# Side-chain replacements in a minibinder against tubulin-specific chaperone D

The target is tubulin-specific chaperone D from Cactaceae, or possibly one domain of it.

Target sequence: MQSHAAAFCAGVLDSIKVELKGSKDFSKLYSGIAILGFIASISEPVNTEAFAHLLSFLGHRYPKIRKASAEQVYLVLLQNGNLVSEDKMEKALEIISETCWEGGIEEAKQQRLQLYEIAGLDPGPILKSTSTIPSRDGDRKQAVSDENASYAALVESTGF

Starting binder sequence: NPEAAKYFLMMLELVIDFKEGKKTIEEAKSEFEKILESVEDSGAKIIVELLIKAAEKFIEKNSQ

Here is the predicted structure of the unmutated complex.
């Protein structure tokens, strides 16, 4: 029974990722965020993967989707103390509540990376599957290649 | 979200019934459609539609 539940949850996560990628349908995006929040609130091991995907929407191209994800992340953190260590919980909740998620996408992506670090999650695989360019690491520098990567990520975020 | 939890658990129960041989793939799909038809709230209907897509993909993959 539990192995069936875990396999089904993994299947749901894969399906939601496919359905929401590139979607312009806000009702579908909001619904997917709600499902991710539920899965993130239940049990190991699928809750961690669901949480990682939910965090990815904190850098979504649509400001309202970033805010909806932030609201869901906040609730999940309050309901599931296993996702972030107790000594880092206050910092995580502070980042969520104090960031203007409907503001600049680059600030949202920067704060999202901090949340991945606080949760002990590697953003690379998750952001690769939801974005074409992982660019957070070098965006504080003036390096030409880093600027090109940051520019490409910005164009994607503002594109179709 | 109580709607997401409710319908997730309903879909999970049907998937388990399929995996345990209590329902055929056709019976499970018929139950998914009955659930969708019973949903009156437009927001909840979208949640159910997403869950059904996932559940149907799951049982089709496991029906070889």
């Amino acid at each position: 029974m539990q192995s069936h539940a875990a396999a089904f949850c993994a299947g749901v996560l894969d399906s939601i990722k496919v359905e929401l990628k590139g979607s312009k349908d806000f009702s579908k995006l909001y619904s997917g965020i709600a499902i991710l929040g539920f899965i993130a609130s239940i049990s190991e091991p699928v809750n961690t993967e669901a949480f990682a995907h939910l965090l990815s929407f904190l850098g979504h191209r649509y400001p309202k989707i970033r805010k909806a994800s932030a609201e869901q992340v906040y609730l999940v953190l309050l309901q599931n103390g296993n996702l972030v260590s107790e000594d880092k919980m206050e910092k995580a909740l502070e980042i969520i509540s104090e960031t203007c998620w409907e503001g600049g996408i680059e600030e949202a992506k920067q704060q999202r990376l901090q949340l991945y670090e606080i949760a002990g999650l590697d953003p690379g695989p998750i952001l690769k599957s939801t974005s074409t360019i992982p660019s957070r690491d070098g965006d504080r520098k003036q390096a030409v290649s880093d600027e090109n990567a940051s520019y490409a990520a910005l164009v994607e975020s503002t594109g179709f | 979200n109580p709607e997401a939890a409710k319908y997730f658990l309903m879909m999970l129960e049907l998937v388990i019934d399929f995996k345990e041989g209590k329902k055929t793939i056709e019976e499970a799909k018929s139950e998914f459609e009955k659930i969708l038809e019973s949903v009156e709230d437009s927001g909840a209907k979208i949640i159910v539609e997403l869950l059904i897509k996932a559940a149907e993909k799951f049982i089709e993959k496991n029906s070889q």

All structures and binding effects described here are computed, and none is measured.

1. The first trial makes the replacements A4H and A5F in the binder's first helix, where Ala4 touches target Ala34 and Ile35, and Ala5 touches target Phe38. The binder bearing them is predicted to stick less well than the starting sequence, which remains the parent sequence. Both new rings meet target Phe38, while binder Phe8 loses target Phe8 and Val12. The added bulk may disturb a close fit.

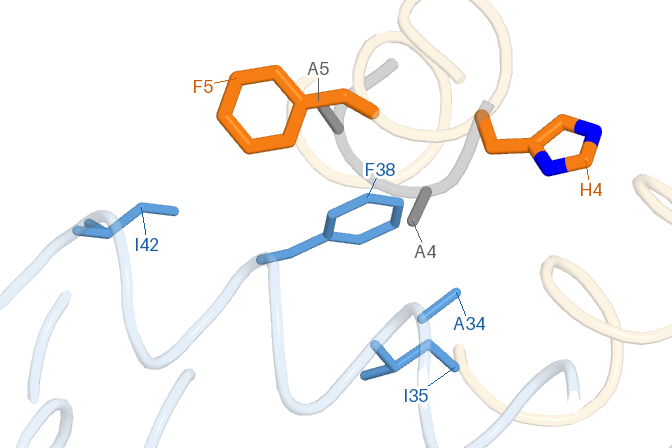
A4H and A5F beside target Ala34, Ile35, Phe38 and Ile42, with old side chains gray, new ones orange and target residues blue. These views use one predicted model apiece and draw its polar contacts as dashes; the description keeps to bonds found in a majority of the models.

2. N1D changes the binder's N-terminal residue, next to target Ala34, and F58A removes a third-helix ring that rests on target Ala7 and Phe8. The variant is expected to fall far short of the parent sequence in binding. Binder Asp1 keeps its contact, but Ala58 has no stable partner. Lost aromatic packing is the likelier cause, although neither replacement is tested alone.

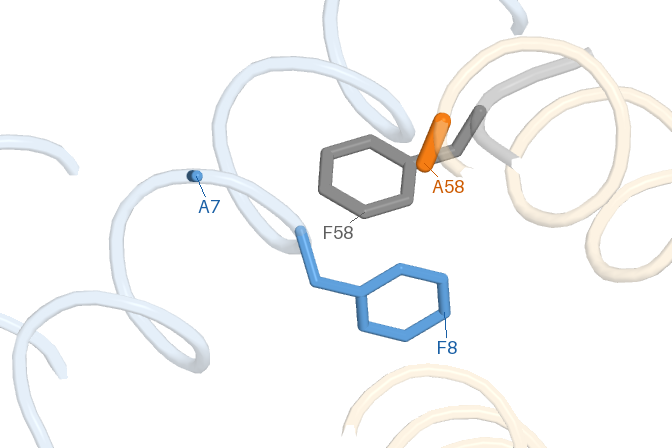
F58A with target Ala7 and Phe8.

3. A54H and F58W enlarge two third-helix residues: Ala54, which faces target Val12, and Phe58, which covers target Ala7 and Phe8. Predicted binding moves downward from that of the parent sequence. Binder His54 reaches target Phe8, Gly11 and Val12, and Trp58 trades target Ala7 for His4. The binder also shifts, losing contacts between its N-terminal end and target Ala34 and Phe38, which suggests that the larger rings fit only at a cost elsewhere.

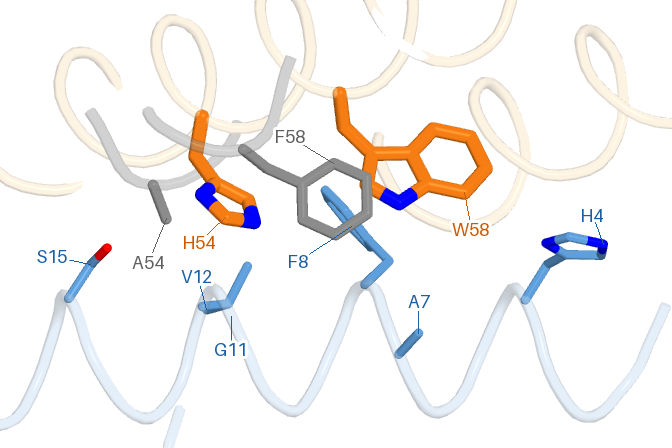
A54H and F58W with target His4, Ala7, Phe8, Gly11, Val12 and Ser15.

4. This trial combines F8H, L12A and A54L. Binder Phe8 sits among target Phe8, Cys9, Val12, Phe38 and Ile39, binder Leu12 touches target Ala5 and Phe8, and binder Ala54 meets target Val12. Computed affinity decreases sharply relative to the parent sequence. The variant cannot be placed reliably on the target, so its contacts are unknown. A polar histidine in a hydrophobic patch is one plausible cause.

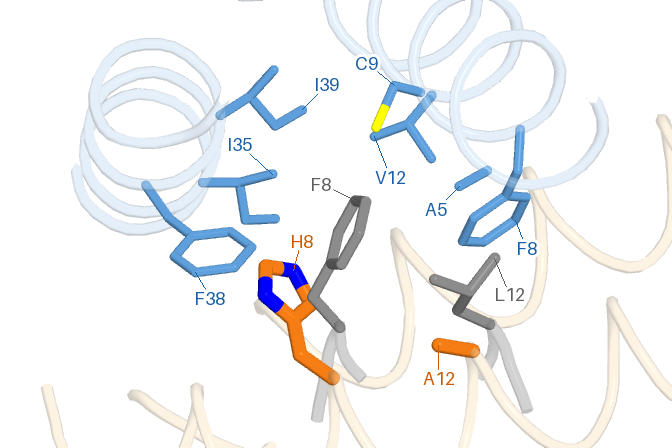
F8H and L12A, overlaid on the parent pose, with target Ala5, Phe8, Cys9, Val12, Ile35, Phe38 and Ile39.

5. L12Y alone replaces the first-helix leucine lying against target Ala5 and Phe8. Against the parent sequence, the variant roughly ties on predicted affinity and is not kept. The tyrosine retains both contacts and hydrogen-bonds to the backbone of target Ala5, but binder Met11 loses target Phe8. Gain and loss may cancel.

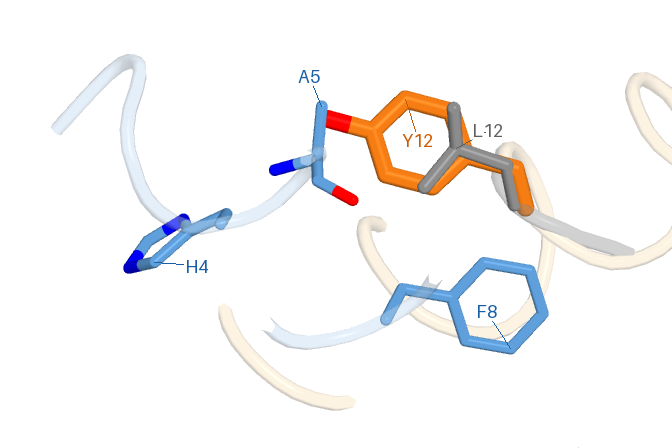
L12Y with target His4, Ala5 and Phe8.

6. A55E puts a glutamate in the third helix, where an alanine touches target Phe8. Modelled affinity falls steeply relative to the parent sequence. No dependable bound arrangement emerges. The position probably offers too little room for the longer side chain, and burying a carboxylate against an aromatic ring would strip away its water with little in return.

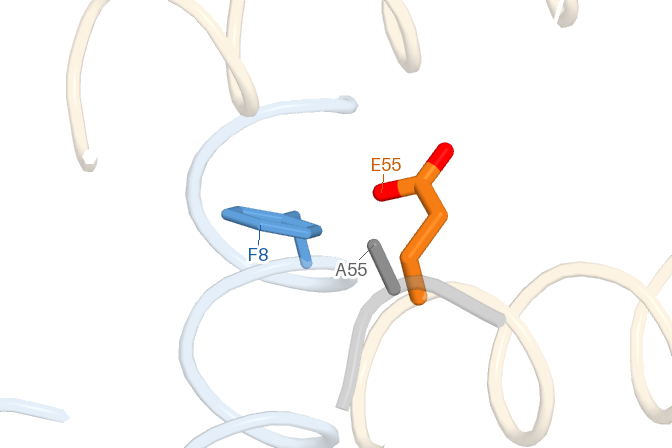
A55E with target Phe8.

7. I47Y replaces a third-helix isoleucine in contact with target Ser31 and Ile35. The binder bearing it is predicted to stick about as well as the parent sequence, which is retained. The tyrosine keeps both partners and adds target Ala34, while binder Asn1 and Ala4 lose their hold on that area. The ring seems to take over surface that was already covered.

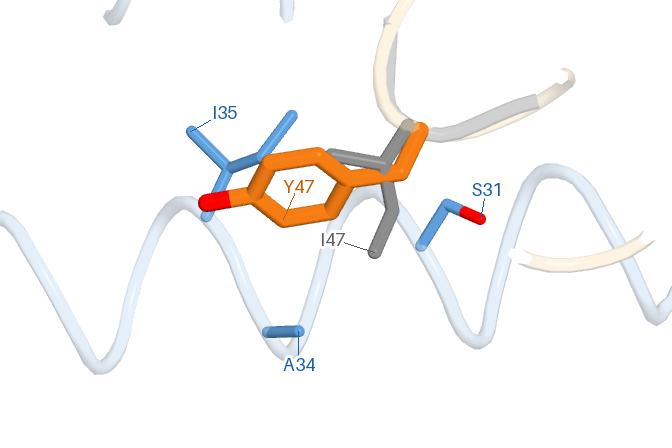
I47Y with target Ser31, Ala34 and Ile35.

8. V48A shortens a third-helix residue that has no lasting contact with the target. The variant is expected to surpass the parent sequence in binding, and it becomes the new parent. Binder Ala48 also stays clear of the target, while binder Ala4 loses target Ala34 and binder Phe8 loses target Val12. These contacts do not explain the gain, which might arise from packing within the binder.

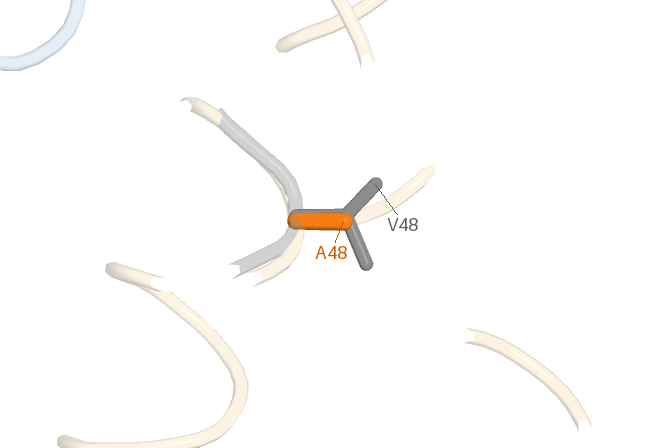
V48A, with no target residue near enough to draw.

9. F8W, I46Y and I47W introduce large aromatic side chains. Binder Phe8 now touches target Phe8, Cys9, Phe38 and Ile39, binder Ile46 touches target Ser27 and Ser31, and binder Ile47 touches target Ser31 and Ile35. Predicted binding drops far below that of the parent sequence. The bound position is too uncertain for contacts to be assigned. Crowding is plausible, though no single ring can be blamed.

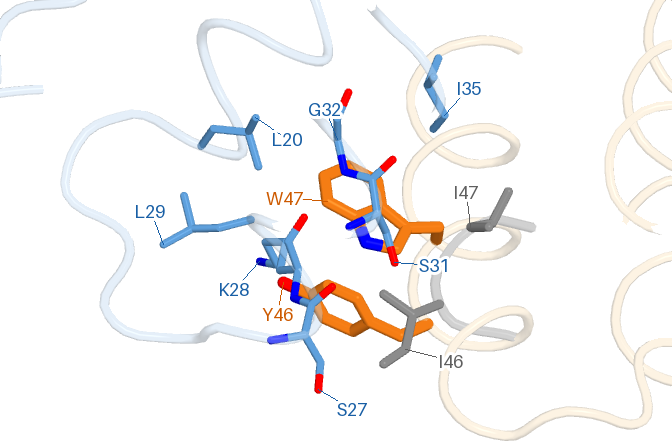
I47W and I46Y, overlaid on the parent pose, with target residues including Ser27, Lys28, Ser31 and Ile35.

10. L12Q and K19M alter the first helix, where Leu12 meets target Ala5 and Phe8, and Lys19 meets target His4. Computed affinity increases over the parent sequence, and both replacements are carried forward. Binder Gln12 keeps target Phe8, and Met19 keeps target His4. Binder Ala4 regains target Ala34, binder Phe8 regains target Val12, and binder Ile16 reaches target Ala5. An uncharged methionine may suit the histidine better, or the whole helix may seat more closely; the trial does not separate the two replacements.

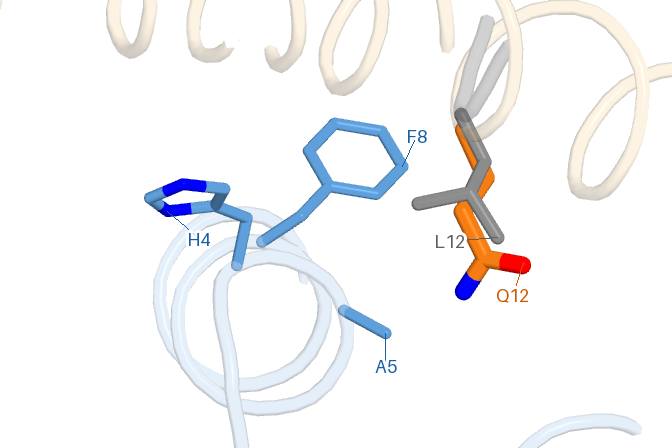
L12Q with target His4, Ala5 and Phe8.

11. F8L and I16W change the binder's ring in the hydrophobic patch and its isoleucine beside target Ala5. Against the parent sequence, the variant loses on predicted affinity. Binder Leu8 holds target Phe38 and Ile39 but no longer reaches target Phe8, Cys9 or Val12, while binder Trp16 lies against target Met1 and His4. Leucine appears too small to span the patch, although the tryptophan may contribute to the loss.

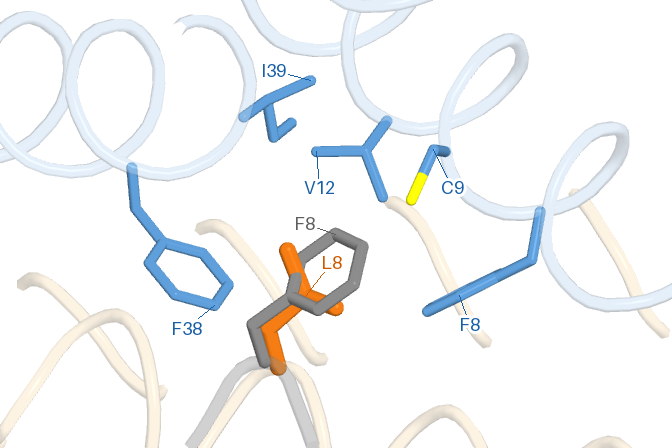
F8L with target Phe8, Cys9, Val12, Phe38 and Ile39.

12. Here F8L is joined by A4Q and K57R. Binder Phe8 occupies the hydrophobic patch, Ala4 touches target Ala34 and Ile35, and Lys57, in the third helix, hydrogen-bonds to target Ser15. Modelled affinity falls far below that of the parent sequence. The arginine preserves the hydrogen bond, but neither Gln4 nor Leu8 stays in contact with the target. Since leucine keeps some packing in trial 11, the glutamine may be holding this end of the helix away.

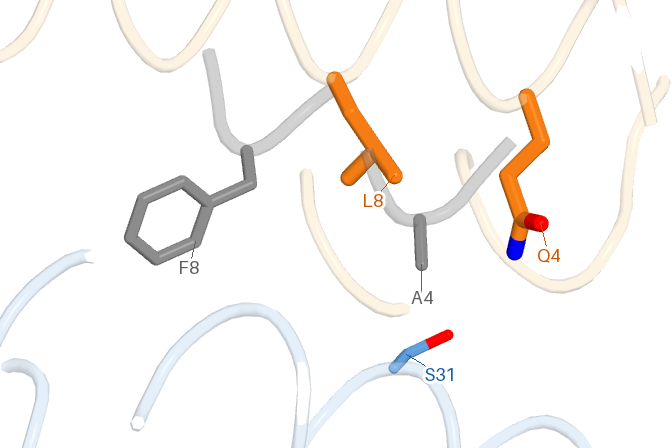
F8L and A4Q with target Ser31, the parent binder overlaid on the new pose.

13. I46V trims a third-helix side chain that rests on target Ser27 and Ser31. The binder bearing it is predicted to stick about as well as the parent sequence, which stays unchanged. Valine reaches both serines, so isoleucine's extra carbon seems dispensable.

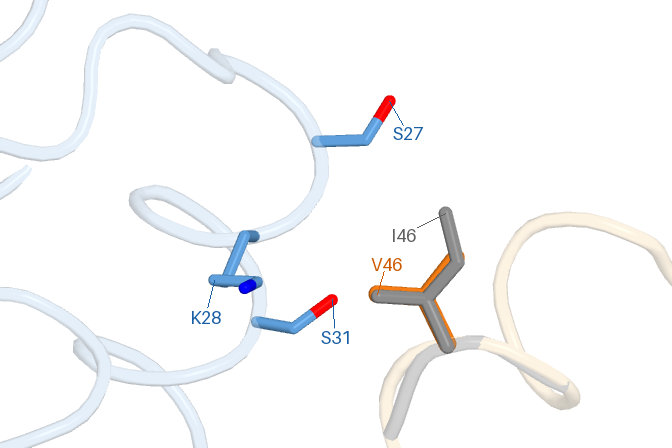
I46V with target Ser27, Lys28 and Ser31.

14. M11L, I16W and I46N replace binder residues that touch, respectively, target Phe8, target Ala5, and target Ser27 and Ser31. The variant is expected to fall short of the parent sequence in binding. Binder Leu11 keeps its partner, but Asn46 only grazes the serines. Binder Trp16 meets target His4, which binder Met19 loses. Weaker packing at position 46 and competition for the histidine are both possible causes.

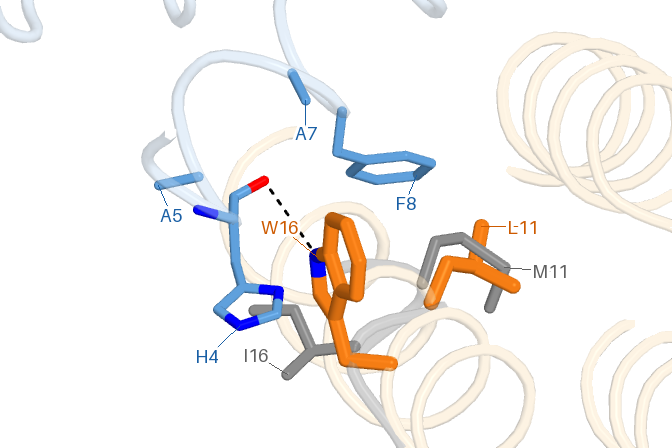
I16W and M11L with target His4, Ala5, Ala7 and Phe8.

15. M11V shortens a first-helix neighbor of target Phe8, and A44G changes a third-helix residue with no persistent target contact. Predicted binding shows no clear movement, and the parent sequence stands. Binder Val11 still touches target Phe8 and Gly44 remains off the interface, though binder Phe8 loses target Val12. A smaller hydrophobic residue appears sufficient at position 11.

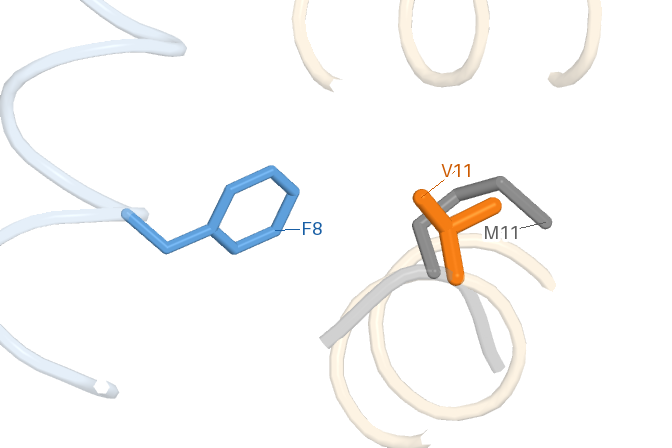
M11V with target Phe8.

16. L51Y replaces a third-helix leucine lying against target Ile35. Computed affinity is maintained at about the level of the parent sequence, and the replacement is not kept. The tyrosine adds target Val12, while binder Phe8 exchanges that residue for target Ile42. Binder Lys53 also comes near the like charge of target Lys28. Packing seems to be redistributed without net benefit.

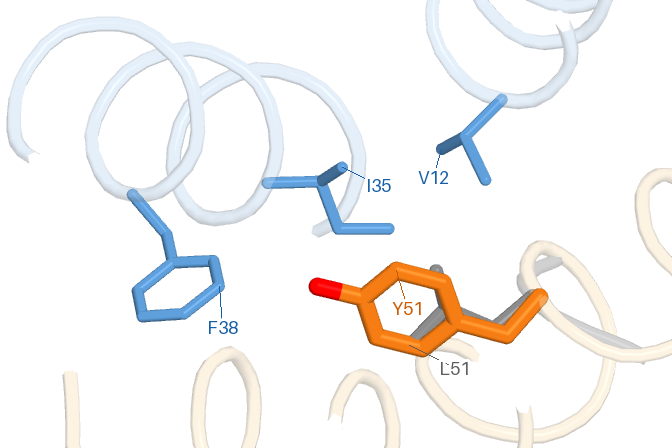
L51Y with target Val12, Ile35 and Phe38.

17. N1S changes the binder residue beside target Ala34, while T24S, in a loop, and A28V, in the second helix, change residues without stable target contacts. Against the parent sequence, the variant wins on predicted affinity, and all three replacements are kept. Binder Ser1 only brushes target Ala34, and Ser24 and Val28 remain off the interface. The contacts do not account for the gain.

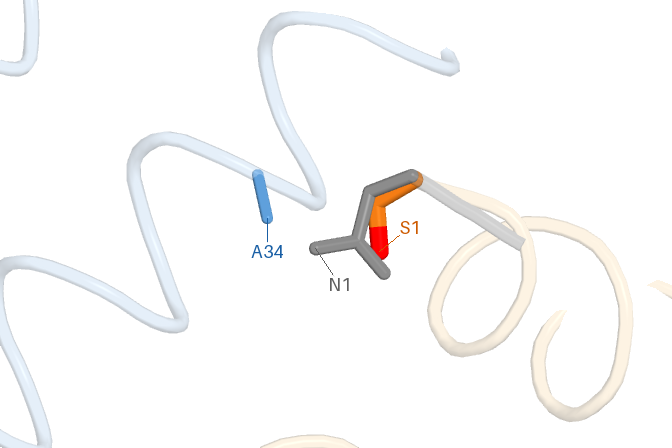
N1S with target Ala34.

The best design comes from trial 17 and carries N1S, L12Q, K19M, T24S, A28V and V48A. It is predicted to bind far better than the starting sequence, and its interface is modelled with confidence.

Final binder sequence: SPEAAKYFLMMQELVIDFMEGKKSIEEVKSEFEKILESVEDSGAKIIAELLIKAAEKFIEKNSQ

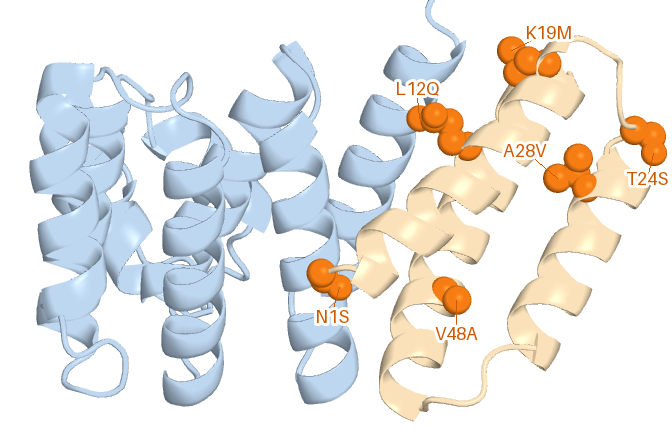
The final complex, with the target pale blue, the binder pale orange and the side chains that differ from the start as orange spheres.

The predictions favor a largely hydrophobic face built from the binder's first and third helices. Binder Phe8 spans target Phe8, Cys9, Val12 and Phe38, and binder Phe58 covers target Ala7 and Phe8. Every variant that replaces either ring fares worse, though always with other replacements present. Binder Ile46, Ile47, Leu50 and Leu51 cover the region around target Ser31 and Ile35. Binder Lys53 forms a salt bridge with target Glu19, and binder Lys57 a hydrogen bond with target Ser15, but their contributions are not isolated.

The predictions also favor keeping alanine at binder positions 4, 5, 54 and 55, and pairing Gln12 with Met19. Alanine at position 48 and the combination of Ser1, Ser24 and Val28 help for reasons the contacts leave open. Valine at 11 or 46 and tyrosine at 12, 47 or 51 are tolerated without predicted gain. The clearest thing to avoid is glutamate at position 55. Combined replacements also argue against bulk at the other interface alanines, tryptophan at 16, and smaller or more polar substitutes for the binder's two interface phenylalanines.